Mutations in a minibinder for a scallop spm2-like protein

The target is a ubiquitin-conjugating enzyme spm2-like protein from the scallop family, Pectinidae.

Target sequence: MANKGTSKGEVVVPRNFRLLHELESGEKGCGDGTVSWGLTRSDDDTLRDWTCTIIGPANSNFESRIYSVKIICDDDYPVCQPIVTFTTKINLPFVSPDGKVDVHRLVGGWNPSYTIQKILLDLRVQMRNNTRNKQPADGNFF

Its site runs along a helix bearing hydrophobic Phe17, Leu20 and Leu23 and polar Asn16, His21, Glu24, Glu27 and Lys28. Beside these lie Leu39, on a strand, and a loop carrying Ser42, Asp43, Asp44, Asp45 and Leu47.

Starting binder: SEKEELIKEVEELIEEVESFGDKRYRVILNFLKKQVKKIKESDDEEADIEYLKFMREFLKSIRKDLREKANQ

Modelled complex:
Amino acid sequence: MANKGTSKGEVVVPRNFRLLHELESGEKGCGDGTVSWGLTRSDDDTLRDWTCTIIGPANSNFESRIYSVKIICDDDYPVCQPIVTFTTKINLPFVSPDGKVDVHRLVGGWNPSYTIQKILLDLRVQMRNNTRNKQPADGNFF
Amino acid sequence: SEKEELIKEVEELIEEVESFGDKRYRVILNFLKKQVKKIKESDDEEADIEYLKFMREFLKSIRKDLREKANQ
Repeated sequence: MANKGTSKGEVVVPRNFRLLHELESGEKGCGDGTVSWGLTRSDDDTLRDWTCTIIGPANSNFESRIYSVKIICDDDYPVCQPIVTFTTKINLPFVSPDGKVDVHRLVGGWNPSYTIQKILLDLRVQMRNNTRNKQPADGNFF
Repeated sequence: SEKEELIKEVEELIEEVESFGDKRYRVILNFLKKQVKKIKESDDEEADIEYLKFMREFLKSIRKDLREKANQ
């Protein structure tokens, strides 16, 4: 179970409730519909493994494609950044050849208030800023 | 005890939220039910009480949203 940091009398929202709020947001379809996030398995009692999608921006080499992203929120989330990996092949800044995202560089340094949604939207901003990057053939995966 | 009273309160909130039949909360409710089961088997009473208080407030927030939607 998540612990409360109470040594100074301050209330810290436990990791699980931060992730439950993010899960609620994803189930309600919050945002503009260009990204989605949810638990990879609905019975994941750890709230660790997330399956996410990003719709490629119009008027770009990403257009008409849906990109799959895996996000792992370990025990240190959100104090520490999550692990973010594209499972759909992509050529994009801050994404290594094996699909791993350099989250620190993507978001300009991790802040505990940042969310799964923000990470996905920031990735989509990178797609918009790099509309002519040559992409692998449609349907390729890592 | 405070823990026992909170468990009862949380279980009642789970049932009330579940009664709305809103599928958007199915995964969340199942997770919370499992967490209550773990808490009933736990010996860390003060941590359990604080966790239960977070569950209560989270469920009350969901209940408020569901009541507002039902009135539209």

This 72-residue minibinder faces the site mainly with its second and third helices. None of these binders has been made or tested, so all structures and outcomes are computed predictions. Each candidate is built on, and compared with, the best design so far, called the incumbent. Mutations always refer to the binder.

According to the structural model, p.Arg26His greatly decreases binding. Neither side chain keeps a steady contact with the target from this spot on the second helix, so the contacts do not explain the drop. The starting design remains the incumbent.

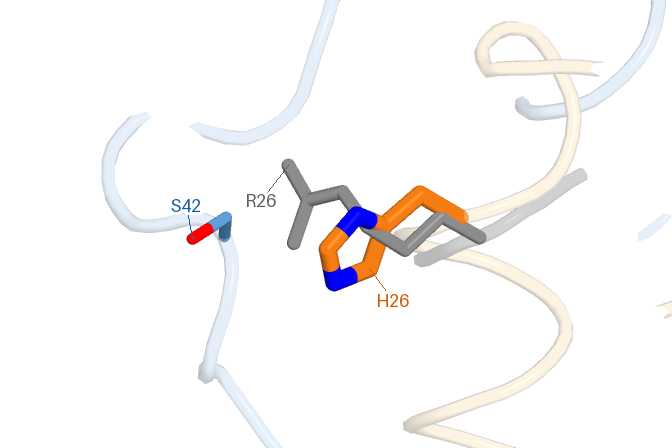
Close-up of p.Arg26His near target Ser42, with the old side chain gray, the new one orange and target residues blue. Each close-up shows one of several predicted models, with close polar atoms joined by dashes; some don't hold up in repeat predictions, and the text doesn't count them.

Next comes p.Phe58Met, which is predicted to help binding. On the third helix, phenylalanine rests against target Phe17, Leu20 and His21, whereas methionine trades Phe17 for Glu24. Its flexible chain may let the binder settle differently, since binder Val27 gains a backbone hydrogen bond to target Glu27 while binder Asp65 loses its salt bridge to target Lys28. This candidate becomes the incumbent.

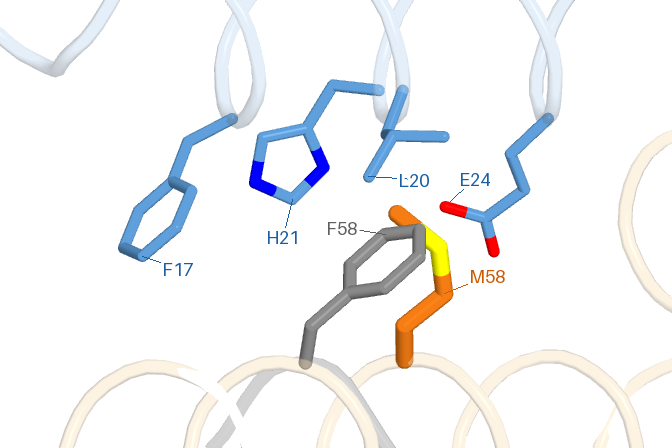
Close-up of p.Phe58Met with target Phe17, Leu20, His21 and Glu24.

The expected effect of p.Gln35Phe on affinity is strongly detrimental. Gln35, on the second helix, has no steady target contact, yet with phenylalanine there the binder cannot be placed reliably. No lost contact accounts for this, and the glutamine stays.

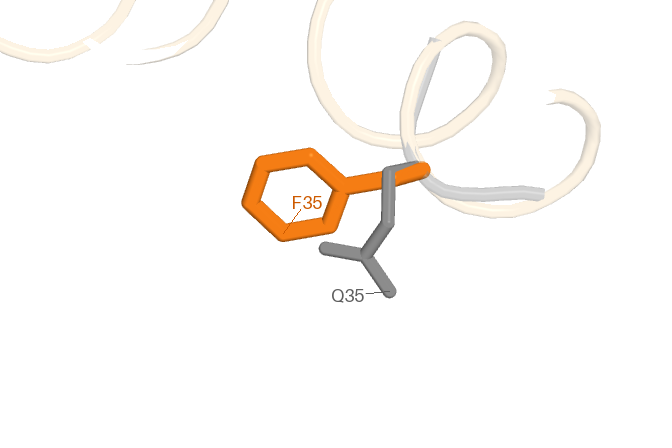
Close-up of p.Gln35Phe laid onto the earlier design's pose, with no target residue close enough to draw.

Swapped into the incumbent, p.Ser61Asp greatly boosts predicted binding. On the third helix, it replaces a hydrogen bond to target Glu24 with a negative charge near that same acid, which on its face is unfavorable. Attraction to nearby target Lys28 may compensate, though that salt bridge appears only in a later design. The mutation is carried forward.

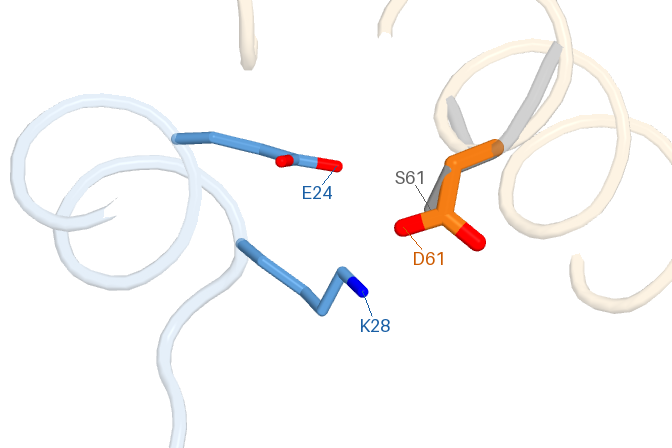
Close-up of p.Ser61Asp with target Glu24 and Lys28.

In the model, p.Val27Thr + p.Phe31Tyr + p.Lys34Arg increases binding. All lie on the second helix and add polar contacts. Thr27 still nestles against target Leu23 and Ser42 and adds a hydrogen bond to Glu27. Tyr31 keeps the ring against target Leu20, Asp45 and Leu47 and adds one to the Asp45 backbone. Arg34 retains the salt bridge to target Asp45 while reaching Asp43 and the Ser42 backbone. The credit cannot be divided here, and all three join the incumbent.

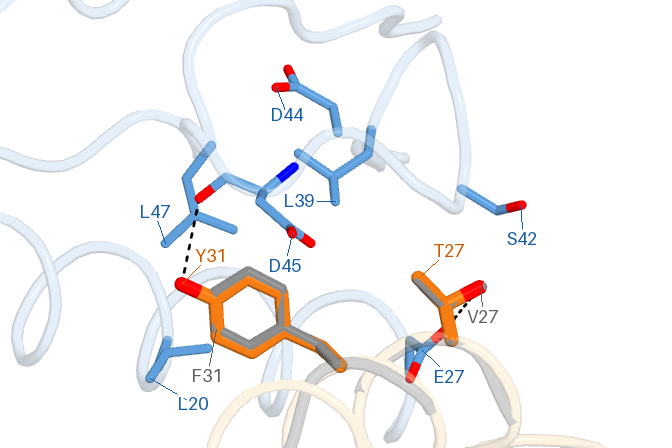
Close-up of p.Val27Thr + p.Phe31Tyr with target residues including Leu20, Glu27, Ser42, Asp45 and Leu47.

Evaluation of p.Phe54Lys predicts that it hurts binding badly. In the incumbent, this third-helix ring covers target Phe17, Leu20 and His21. Lysine reaches only Phe17, and binder Tyr31 loses its hydrogen bond. A slim, charged side chain is probably a poor cover for this largely hydrophobic patch, and Phe54 is kept.

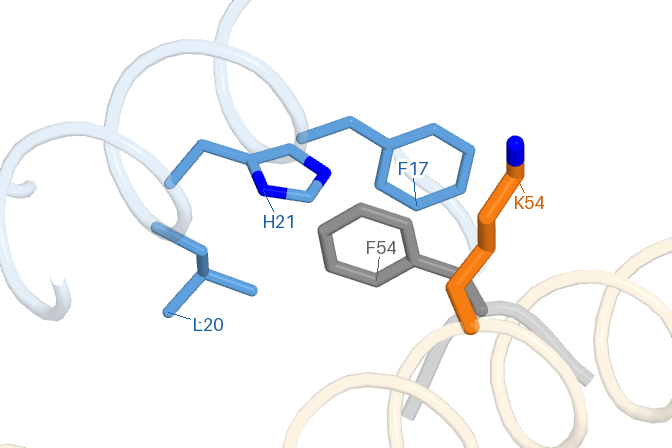
Close-up of p.Phe54Lys with target Phe17, Leu20 and His21.

For p.Tyr51Gln, the computed effect on affinity is detrimental. One helical turn from binder Phe54, tyrosine spans target Phe17 and Leu20, while glutamine touches only Phe17. The hydrogen bond from binder Tyr31 goes too. The patch seems to prefer a broad ring here as well, and Tyr51 stays.

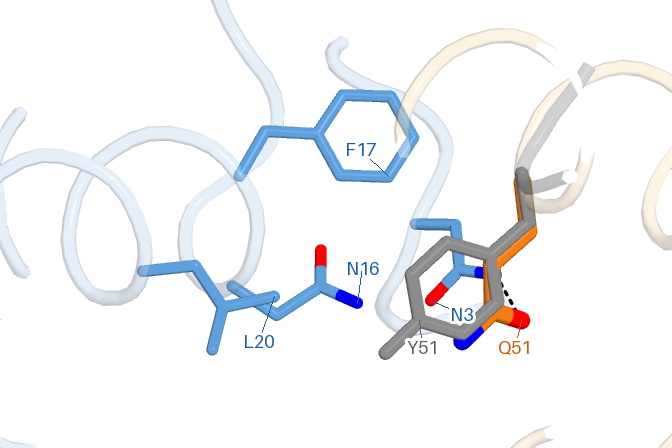
Close-up of p.Tyr51Gln with target Asn3, Asn16, Phe17 and Leu20.

Placed in the incumbent, p.Thr27Ala impairs modelled binding. Alanine preserves the backbone hydrogen bond to target Glu27 but gives up the side-chain one, along with the packing against Leu23 and Ser42. Both threonine's bulk and its hydroxyl are likely useful, and it is retained.

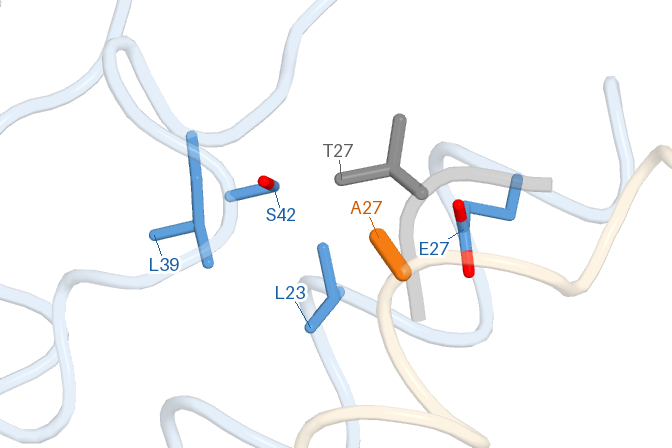
Close-up of p.Thr27Ala with target Leu23, Glu27, Leu39 and Ser42.

The structural model indicates that p.Gln35Lys sharply decreases binding. Glutamine now grazes target Asp45, but lysine finds no steady partner despite its opposite charge. Binder Thr27 loses its backbone hydrogen bond to target Glu27, and binder Ile28 leaves target Leu20. As phenylalanine also fares poorly, Gln35 may help seat the helix indirectly. It stays.

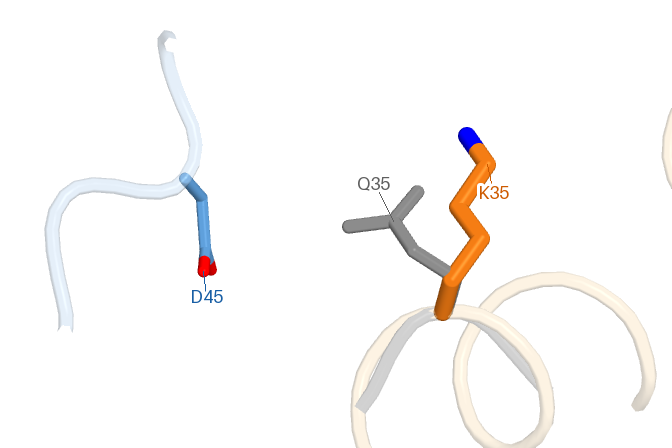
Close-up of p.Gln35Lys with target Asp45.

The combination p.Arg34Gly + p.Gln35Tyr + p.Asp65Ala is predicted to hurt binding severely, and it yields no trustworthy complex. It removes the arginine that grips the target's acidic loop, puts a ring at position 35 again, and shortens the third-helix side chain resting on target Lys28. Glycine may also loosen the helix. No single cause can be assigned, and the incumbent stands.

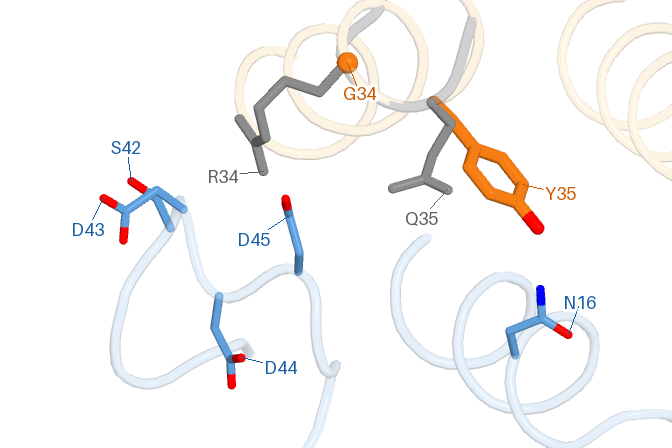
Close-up of p.Arg34Gly + p.Gln35Tyr laid onto the earlier design's pose, with target Asn16, Ser42, Asp43, Asp44 and Asp45.

From p.Glu50Met, essentially no effect on affinity is expected. Glutamate on the third helix only brushes target Phe17, and methionine settles against it. However, the incumbent's salt bridge from binder Asp61 to target Lys28 disappears, so gain and loss may cancel. Glu50 is kept.

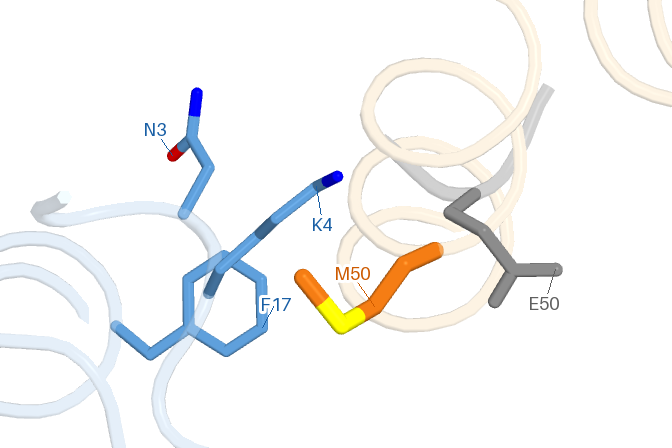
Close-up of p.Glu50Met with target Asn3, Lys4 and Phe17.

Introduced together, p.Tyr31Phe + p.Gln35Leu + p.Asp65Ser greatly impairs predicted binding. Phe31 keeps the packing but cannot hydrogen-bond to the target Asp45 backbone, and Leu35 has no steady contact. Ser65 hydrogen-bonds to target Lys28, while binder Asp61 loses its salt bridge there. The result fits the sensitivity of position 35 without isolating it, and none of these is adopted.

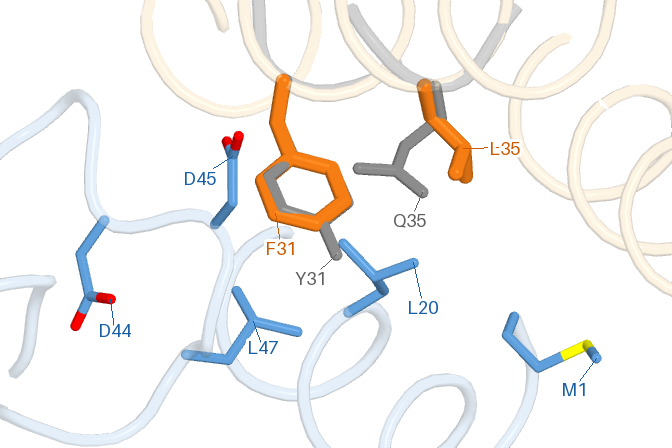
Close-up of p.Tyr31Phe + p.Gln35Leu with target Met1, Leu20, Asp44, Asp45 and Leu47.

According to the model, p.Ile28Trp decreases binding. Isoleucine on the second helix fits against target Leu20, Leu23, Glu24 and Glu27. Tryptophan keeps most of this and adds a hydrogen bond to the Leu20 backbone, but binder Thr27 comes off target Leu23 and binder Tyr31 loses its hydrogen bond. The large ring probably displaces its neighbors, and Ile28 stays.

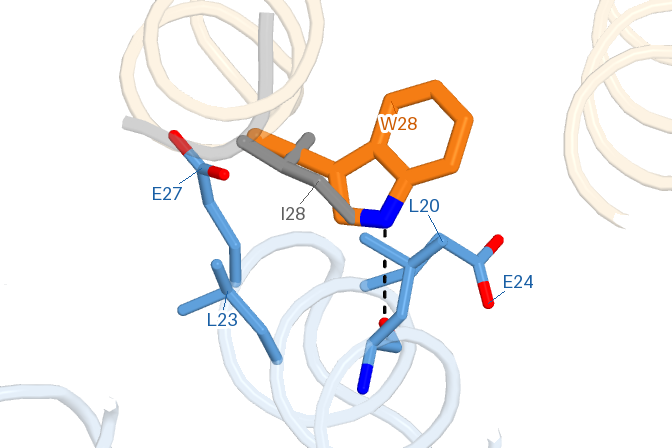
Close-up of p.Ile28Trp with target Leu20, Leu23, Glu24 and Glu27.

When evaluated, p.Tyr31Phe + p.Tyr51Asp + p.Lys69Glu is predicted to hurt binding greatly. Phe31 again lacks the hydrogen bond to the loop, Asp51 abandons target Phe17 and Leu20, and Glu69, late in the third helix, loses lysine's glancing contact with target Lys28. The whole binder shifts. Losing the ring at position 51 plausibly contributes, given the glutamine result, but the effects are entangled. The incumbent is unchanged.

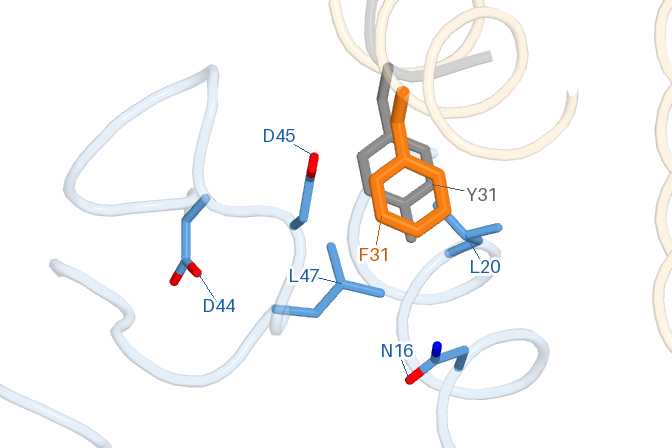
Close-up of p.Tyr31Phe with target Asn16, Leu20, Asp44, Asp45 and Leu47.

The modelled effect of p.Glu50Asp + p.Ile62Glu + p.Asp65Thr on affinity is strongly detrimental. On the third helix, Asp50 grazes target Phe17 just as glutamate does. Glu62 brings a like charge against target Glu24, where isoleucine offers neutral packing, and Thr65 loses touch with target Lys28. Repulsion is a plausible but unisolated cause, and Asp61 shows that an acid near Glu24 need not be harmful. The candidate is set aside.

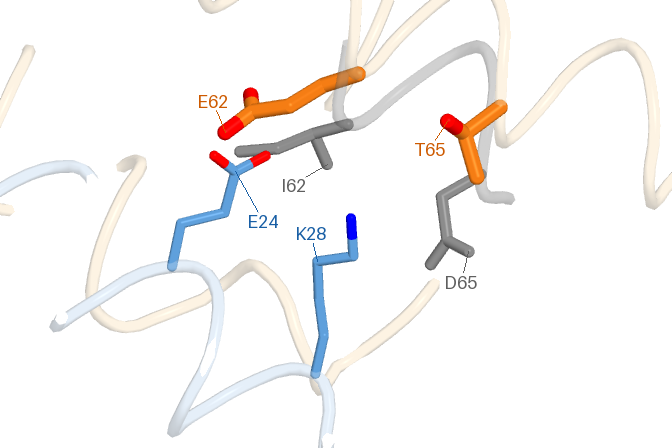
Close-up of p.Ile62Glu + p.Asp65Thr with target Glu24 and Lys28.

Applied to the incumbent, p.Arg26Gln + p.Leu32Ala + p.Lys38Phe impairs computed binding. Along the second helix, Gln26 skims target Glu27 as arginine does, and Ala32 loses a light contact with target Leu20. Phe38 trades a salt bridge with target Asp45 for packing against Asn3. The acidic loop probably prefers the lysine, though the mutations share the result. None is kept.

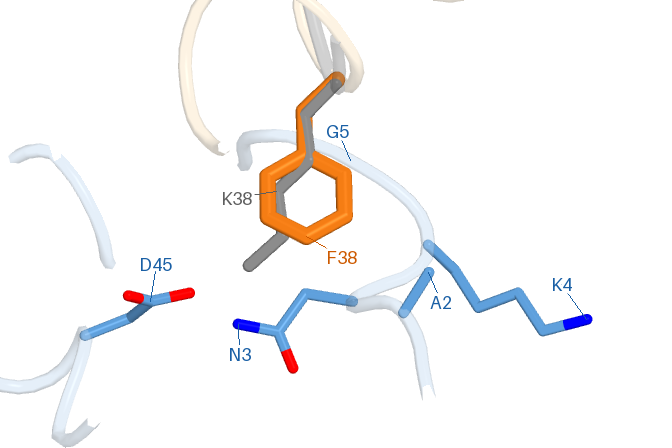
Close-up of p.Lys38Phe, with the old binder laid onto the new pose, showing target Ala2, Asn3, Lys4, Gly5 and Asp45.

The best design overall carries p.Val27Thr + p.Phe31Tyr + p.Lys34Arg + p.Phe58Met + p.Ser61Asp. It is predicted to bind far better than the starting design, with a confidently modelled interface.

Final binder: SEKEELIKEVEELIEEVESFGDKRYRTILNYLKRQVKKIKESDDEEADIEYLKFMREMLKDIRKDLREKANQ

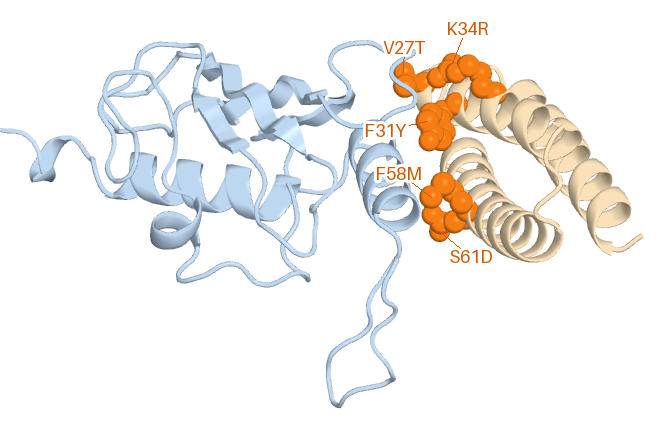
The whole final complex, with the target pale blue, the binder pale orange and side chains that differ from the start as orange spheres.

Against this target, the predictions favor hydrophobic cover over Phe17, Leu20 and Leu23, bordered by polar contacts. On the binder, that means aromatic rings at 51 and 54, flexible methionine at 58 and compact isoleucine at 28. Threonine at 27 adds a hydrogen bond to target Glu27, and aspartate at 61 pairs with target Lys28. With less isolated evidence, the predictions also favor binder Tyr31, Arg34 and Lys38 against the loop around target Asp45, Ile62 against target Glu24, and Asp65 against target Lys28.

They argue against trading the rings at 51 and 54 for polar side chains, shrinking 27 to alanine or enlarging 28 to tryptophan, while extra packing at 50 brings no expected gain. Binder Arg26 and Gln35 are best left alone, since every candidate that changes either is predicted to bind worse, however little they touch the target.